The starting design was a 121-residue nanobody, modelled against a largely helical face of a peptidoglycan-binding domain-containing protein from Streptomycetaceae.

Target sequence: MPRTLARRTALVTAATALAATVMGGTANASTSASYIGDGYRNNTHGVWCVQEIINNWYEGWGPGSPRIDEDGIWGPQTKRALQQFQEAFSVKPDGVVGPQTGYALLTNDAYDPYQGRNGYCYSYIPTPAGY

Starting nanobody: QVQLVETGGGLVQPGGSLRLSCTASGFIFRSFAMHWVRQAPGKGLEWLSSIGPMRSYTSYADSVKGRFTISRDNAKNTLYLQMNSLQPDDTAVYFCARLKGRYDFNAKSYWGQGTQVTVSS

Modelled complex:
Amino acid sequence: MPRTLARRTALVTAATALAATVMGGTANASTSASYIGDGYRNNTHGVWCVQEIINNWYEGWGPGSPRIDEDGIWGPQTKRALQQFQEAFSVKPDGVVGPQTGYALLTNDAYDPYQGRNGYCYSYIPTPAGY
Amino acid sequence: QVQLVETGGGLVQPGGSLRLSCTASGFIFRSFAMHWVRQAPGKGLEWLSSIGPMRSYTSYADSVKGRFTISRDNAKNTLYLQMNSLQPDDTAVYFCARLKGRYDFNAKSYWGQGTQVTVSS
Repeated sequence: MPRTLARRTALVTAATALAATVMGGTANASTSASYIGDGYRNNTHGVWCVQEIINNWYEGWGPGSPRIDEDGIWGPQTKRALQQFQEAFSVKPDGVVGPQTGYALLTNDAYDPYQGRNGYCYSYIPTPAGY
Repeated sequence: QVQLVETGGGLVQPGGSLRLSCTASGFIFRSFAMHWVRQAPGKGLEWLSSIGPMRSYTSYADSVKGRFTISRDNAKNTLYLQMNSLQPDDTAVYFCARLKGRYDFNAKSYWGQGTQVTVSS
């Protein structure tokens, strides 16, 4: 659970090297990740990734910035934050993490250790083919 | 590489106006909040104003509210600060900034070189 991140090594130890080792080192892990949003299964790790990446982006807004819970639970708070993110990154703001939104989440220049091909979230966030 | 370049500073009389510009490159400008900060002679940094991505969010320090207006032109990758009713205690070097996220080991705040504003008769 993202809530127990400090307790469980899967998130902390799922940094670049551990994630690759645990997952067997597949180049297409993110291209096979499930969509996230209303009506989807909403894997707890994927939802946590959405929440964490958005909160890191919000941090750069400075004092009074929004913040959402990083509890791995999909709900209206997370959906609204995702729609703000989608709009800011010129993706359709439908509140659904498909490949285009996933690409923006994993590659935006907000510097997050969970982003990118070597980050924990690679396995949980869908991306386009060739990523 | 992220670059921020401020222009538009200068000498102005009390009560006057200036418009500062900050041209950004090296990142997707529209996707990030931007800030204005100043440093007066002999003083520390003072946050002045922020504007969110897509211009939907603005905030101001009490010291400048009502006199200063932050704006952005995302097509030109440019941040603006319109400064009205300037007084001598507005004299400072003005910086634009993109502030860092949560992670010190990988995150950076980016600052321009600053532009001098001097309010004097």

Numbering ran sequentially along each chain, with no antibody scheme applied. The binder's CDR1 lay against target W57, W61 and F89, while CDR2 reached from target W61 and P63 to E87 and A88. In CDR3, R98 formed a salt bridge with target D109, and R102 paired with target E52 and E70.

All structures and outcomes here were computed, and none was measured. Each round made one change to the reference, the best design up to that point.

Round 1 tried G101L in CDR3, where the glycine grazed target N56, E59 and G60. Predicted affinity was compromised, and the reference stayed. The variant could not be placed reliably on the target. Leucine may have crowded the target helix, or the loop may have needed a backbone shape that glycine adopts more easily.

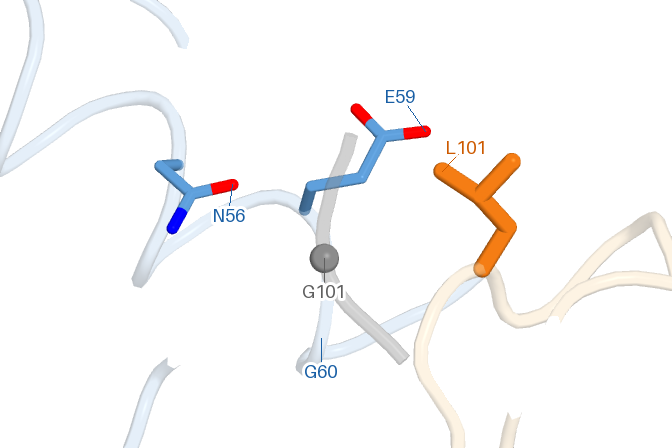
G101L laid onto the reference pose, with the old residue in gray, the new in orange and target N56, E59 and G60 in blue. The close-ups each come from a single predicted structure, whose polar contacts are dashed; the discussion ignores those that don't recur across predictions.

Round 2 tried S31L in CDR1. The serine rested against target F89 and hydrogen-bonded to the backbone of target A88, while its own backbone bonded to target W57. Following the change, predicted binding was reduced, so serine stayed. No dependable pose emerged, but leucine's side chain cannot form hydrogen bonds and may have fitted poorly beside polar backbone atoms.

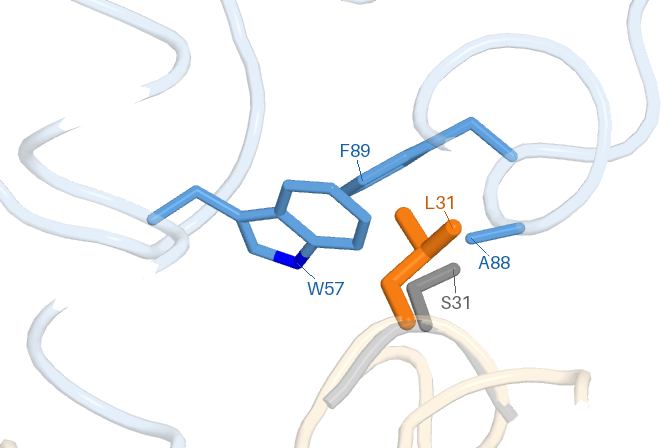
S31L laid onto the reference pose, with target W57, A88 and F89.

Round 3 tried M54L in CDR2, where methionine lay against target E87 and A88. Given this change, the model expected improved binding, and the variant became the reference. Leucine kept the same partners, and binder Y57 gained a hydrogen bond to the backbone of target W61. Being less flexible than methionine, leucine may have covered the patch at a smaller cost in mobility.

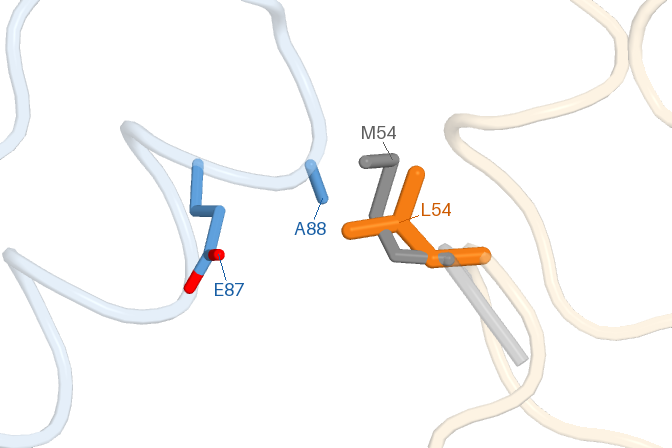
M54L beside target E87 and A88.

Round 4 tried S31H, again replacing the serine that met target W57, A88 and F89. Grafting it onto the reference left the modelled grip about unchanged, and it was not kept. Histidine retained the W57 bond and F89 contact but lost the bond to A88. Elsewhere, binder P53, L54 and Y103 gained packing, while the losses included the salt bridge from binder R98 to target D109. These shifts may have cancelled out. Since histidine was tolerated, size alone seemed unlikely to explain the leucine result.

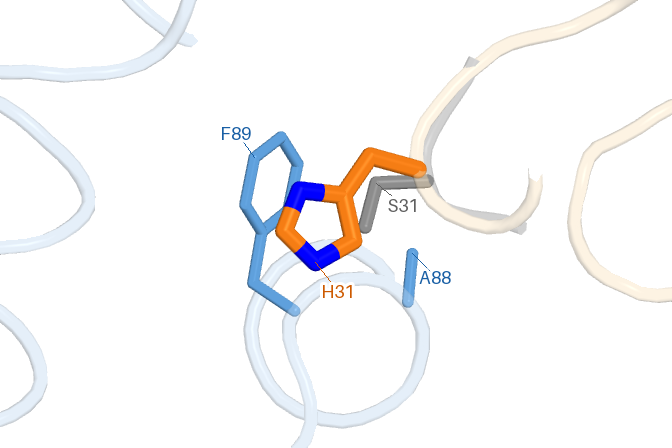
S31H beside target A88 and F89.

Round 5 tried Y110I in CDR3, where the tyrosine leaned on target Y111 and hydrogen-bonded to it. Changed this way, the binder was predicted to bind about as strongly, and the reference stood. Isoleucine only brushed Y111, suggesting that the tyrosine's interactions had contributed little overall.

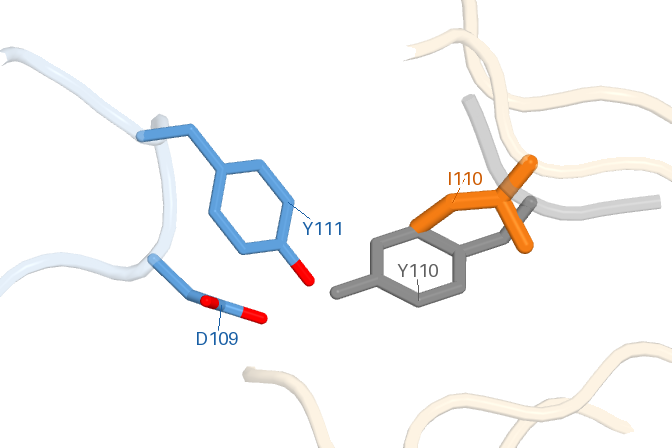
Y110I near target D109 and Y111.

Round 6 tried A33G in CDR1, where alanine sat against target W61. For the binder carrying it, computed association was favored over the reference, and the change was carried forward. Glycine made only faint contact with target G60 and W61. Binder Y57, however, exchanged its bond to the target W61 backbone for bonds to the backbone of P63 and S65, and settled against G64. Removing the methyl group plausibly let the binder seat better along this target loop.

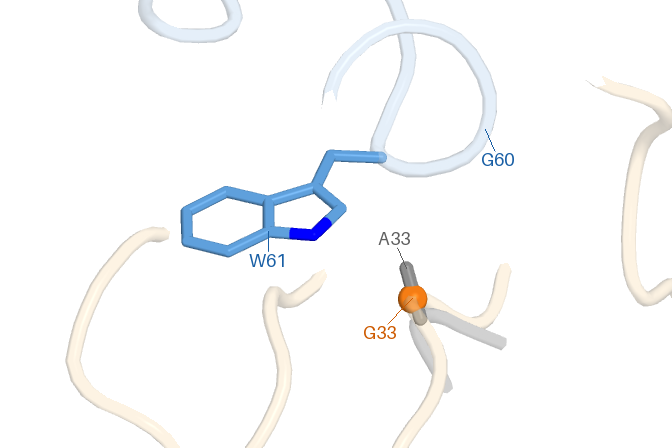
A33G beside target G60 and W61.

Round 7 tried Y110T, at the tyrosine that touched and bonded to target Y111. Predicted affinity was essentially unaltered, and the change was left out. Threonine held no lasting contact with the target, while binder Y103 picked up target Y114. As with isoleucine, the result suggested that position 110 carried little of the interface.

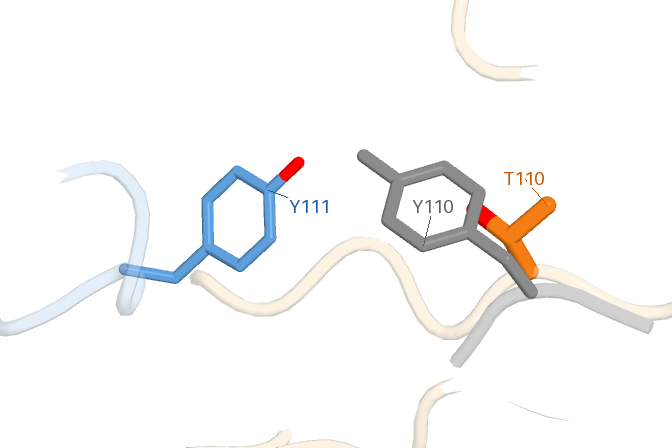
Y110T near target Y111.

Round 8 tried N106W in CDR3, where asparagine just reached target Y111. Following this change, modelled binding was about the same, so asparagine stayed. Tryptophan lay against target Y111 and P113, and binder R30 gained a bond to the target A88 backbone, but binder F105 lost its contact with P113. The large ring may have replaced existing packing as much as it added any.

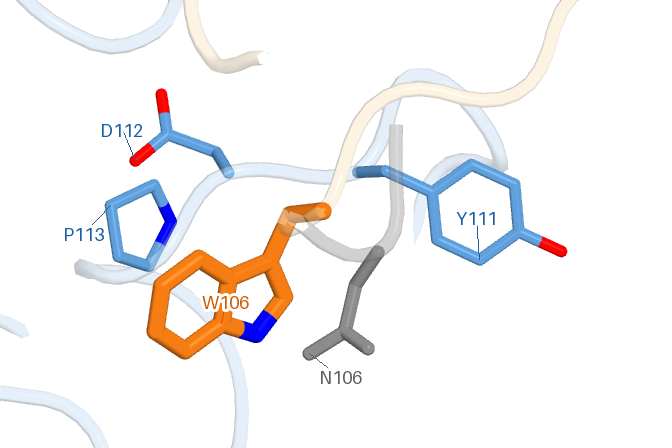
N106W with target Y111, D112 and P113.

Round 9 tried R30S in CDR1. In the reference, the arginine hydrogen-bonded to target S90 and the backbone of target E87. Given serine here, the model expected diminished binding, and arginine was retained. Serine lost those bonds and merely skimmed target A88. Although polar, it was probably too short to reach the same partners at the helix end.

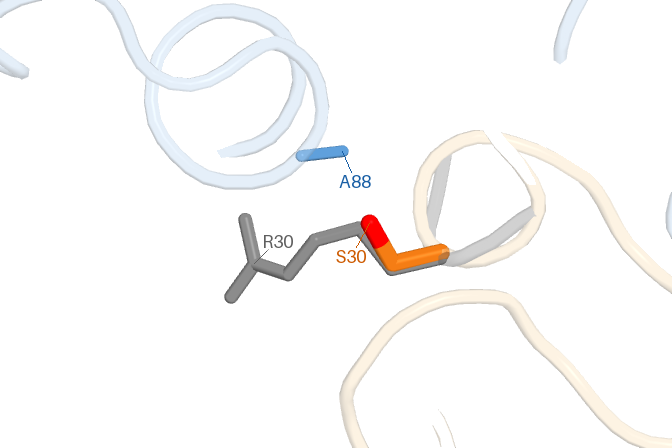
R30S near target A88, with the reference binder laid onto the new pose.

Round 10 tried S50T in CDR2, where serine lightly touched target W61, G62 and P63. Grafting it onto the reference greatly loosened the predicted grip, and it was discarded. The variant had no trustworthy pose, so contacts could not explain the drop. One possibility was that threonine's extra methyl group found no room beneath the target loop.

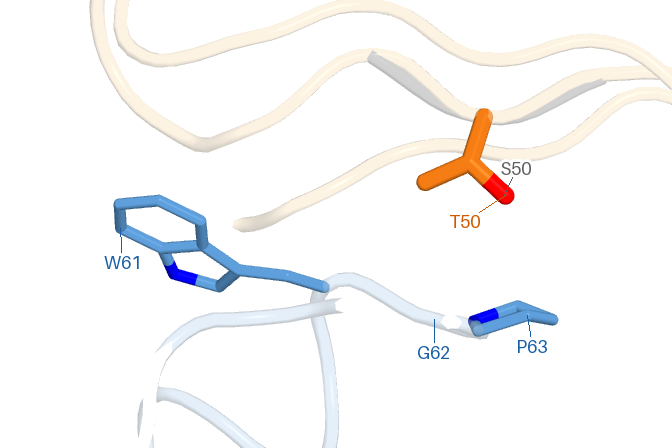
S50T laid onto the reference pose, with target W61, G62 and P63.

Round 11 tried S59D in CDR2, at a serine in marginal contact with target P63. With this change, the binder was expected to bind about as strongly, and the reference was kept. Aspartate also just grazed P63. Binder Y57 lost its bond to the target S65 backbone and binder F105 came off target P113, apparently at little cost. The added charge may have remained exposed to water.

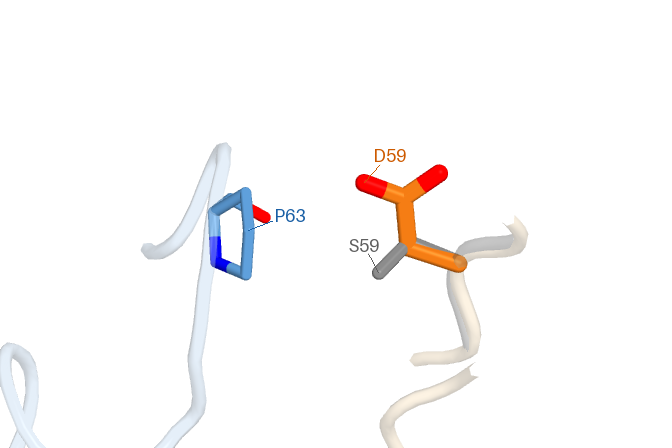
S59D near target P63, with the reference binder laid onto the new pose.

Round 12 tried A107G in CDR3, where alanine scarcely met target Y111. For this variant, predicted association was favored over the reference, which it replaced. Glycine's contact with Y111 was just as faint, and packing was lost between binder Y103 and target E52 and between binder F105 and target P113. The contacts did not explain the gain, though glycine may have eased the loop's backbone.

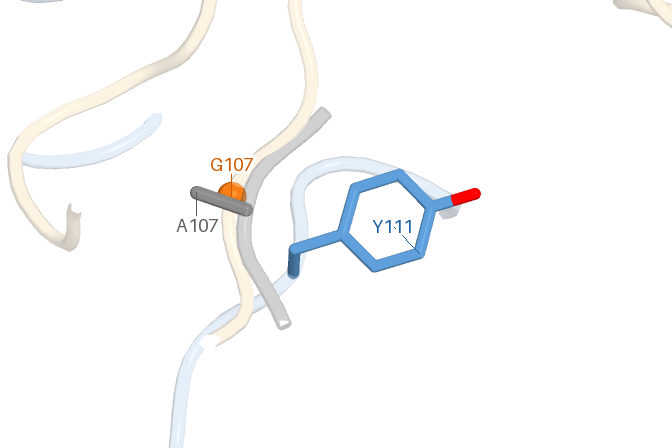
A107G near target Y111.

Round 13 tried Y103R in CDR3. The tyrosine hydrogen-bonded to target E52 and nestled against target N56, D112 and P113. Predicted affinity was severely compromised, and tyrosine stayed. Arginine formed salt bridges with target E52, E59 and E70, but left D112 and P113 and approached the like charge of target R67. Meanwhile, binder R102 lost its E52 salt bridge, its N55 contact and its backbone bond to N56. The neighboring arginines probably competed for one acidic patch, so the new salt bridges came at the expense of a better arrangement.

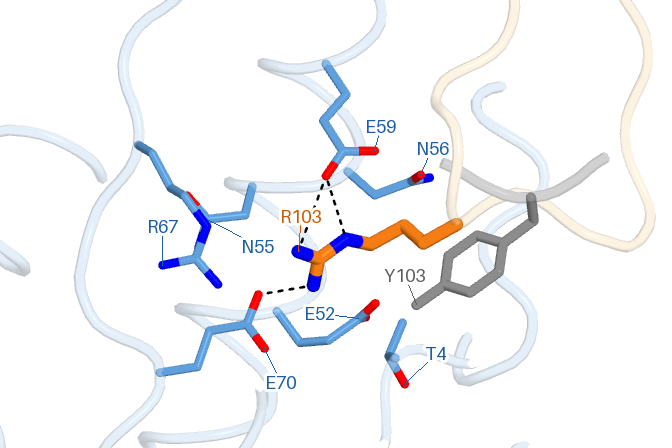
Y103R among target E52, N55, N56, E59, R67 and E70.

Round 14 tried Y103G, at the same tyrosine spanning target E52, N56, D112 and P113. Following the change, computed binding was reduced, and the reference held. Glycine made no persistent target contact. Binder R102 also lost packing against target N55 and N56, as did binder H35 against target W61. The ring therefore appeared both to engage the target and to steady its neighbor, and omitting it seemed less disruptive than substituting a competing charge.

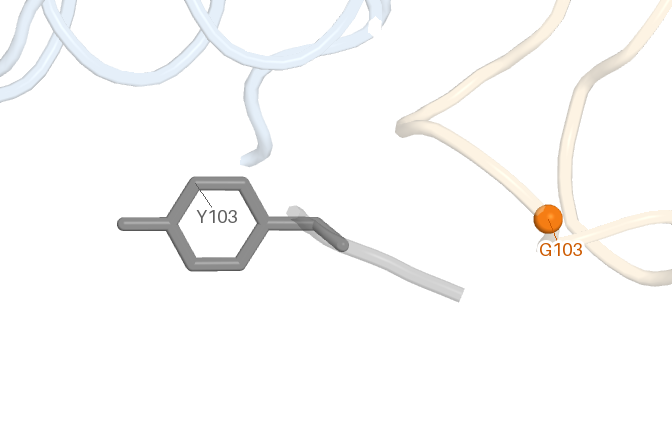
Y103G with the reference binder laid onto the new pose and no target residue near enough to draw.

Round 15 tried F32Y in CDR1, where phenylalanine sat among target W57, F89, D109 and A110. Given this change, the model expected improved binding, and the variant became the reference. Tyrosine preserved that packing and added a hydrogen bond to the D109 backbone. Binder Y103 gained contact with target Y111 as binder Y110 let go of it. The likely benefit was a hydroxyl that found a partner without displacing the ring.

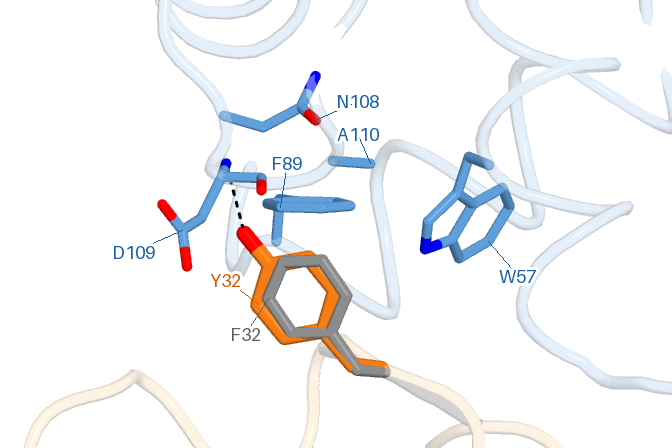
F32Y among target W57, F89, N108, D109 and A110.

The best design overall carried M54L, A33G, A107G and F32Y. Its predicted binding ranked far above that of the start, and its interface was modelled with confidence.

Final nanobody: QVQLVETGGGLVQPGGSLRLSCTASGFIFRSYGMHWVRQAPGKGLEWLSSIGPLRSYTSYADSVKGRFTISRDNAKNTLYLQMNSLQPDDTAVYFCARLKGRYDFNGKSYWGQGTQVTVSS

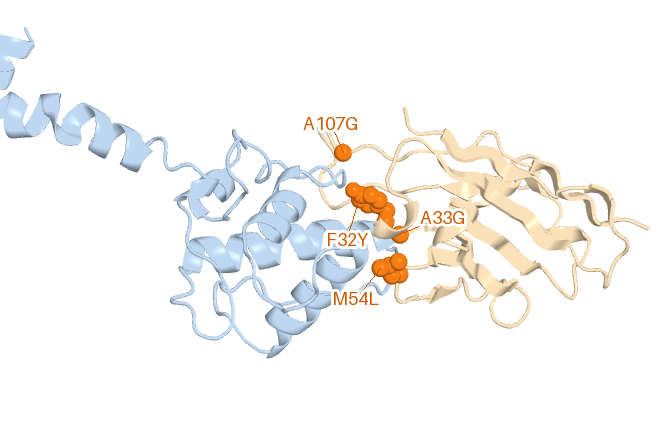
The final complex, with the target in pale blue, the binder in pale orange and the changes F32Y, A33G, M54L and A107G as orange spheres.

Taken together, the predictions favored an aromatic ring at binder position 32 against target W57 and F89, preferably tyrosine, which also bonded to the D109 backbone. Around target E87 to S90, they favored the reach of arginine at 30, a hydrogen-bonding serine or histidine over leucine at 31, and leucine over methionine at 54. The target's acidic residues were met by binder R98 and R102, with tyrosine at 103 spanning target E52 and P113. Binder H35, P53 and Y57 held the region around target W61, although these residues, like R98 and R102, were never varied.

Elsewhere the predictions favored small residues: glycine at binder positions 33, 101 and 107, and serine at 50. Positions 59, 106 and 110 were indifferent to the changes tried. What they disfavored was extra bulk at 50 or 101, a short side chain at 30, and loss of the ring at 103, above all when another positive charge took its place beside R102.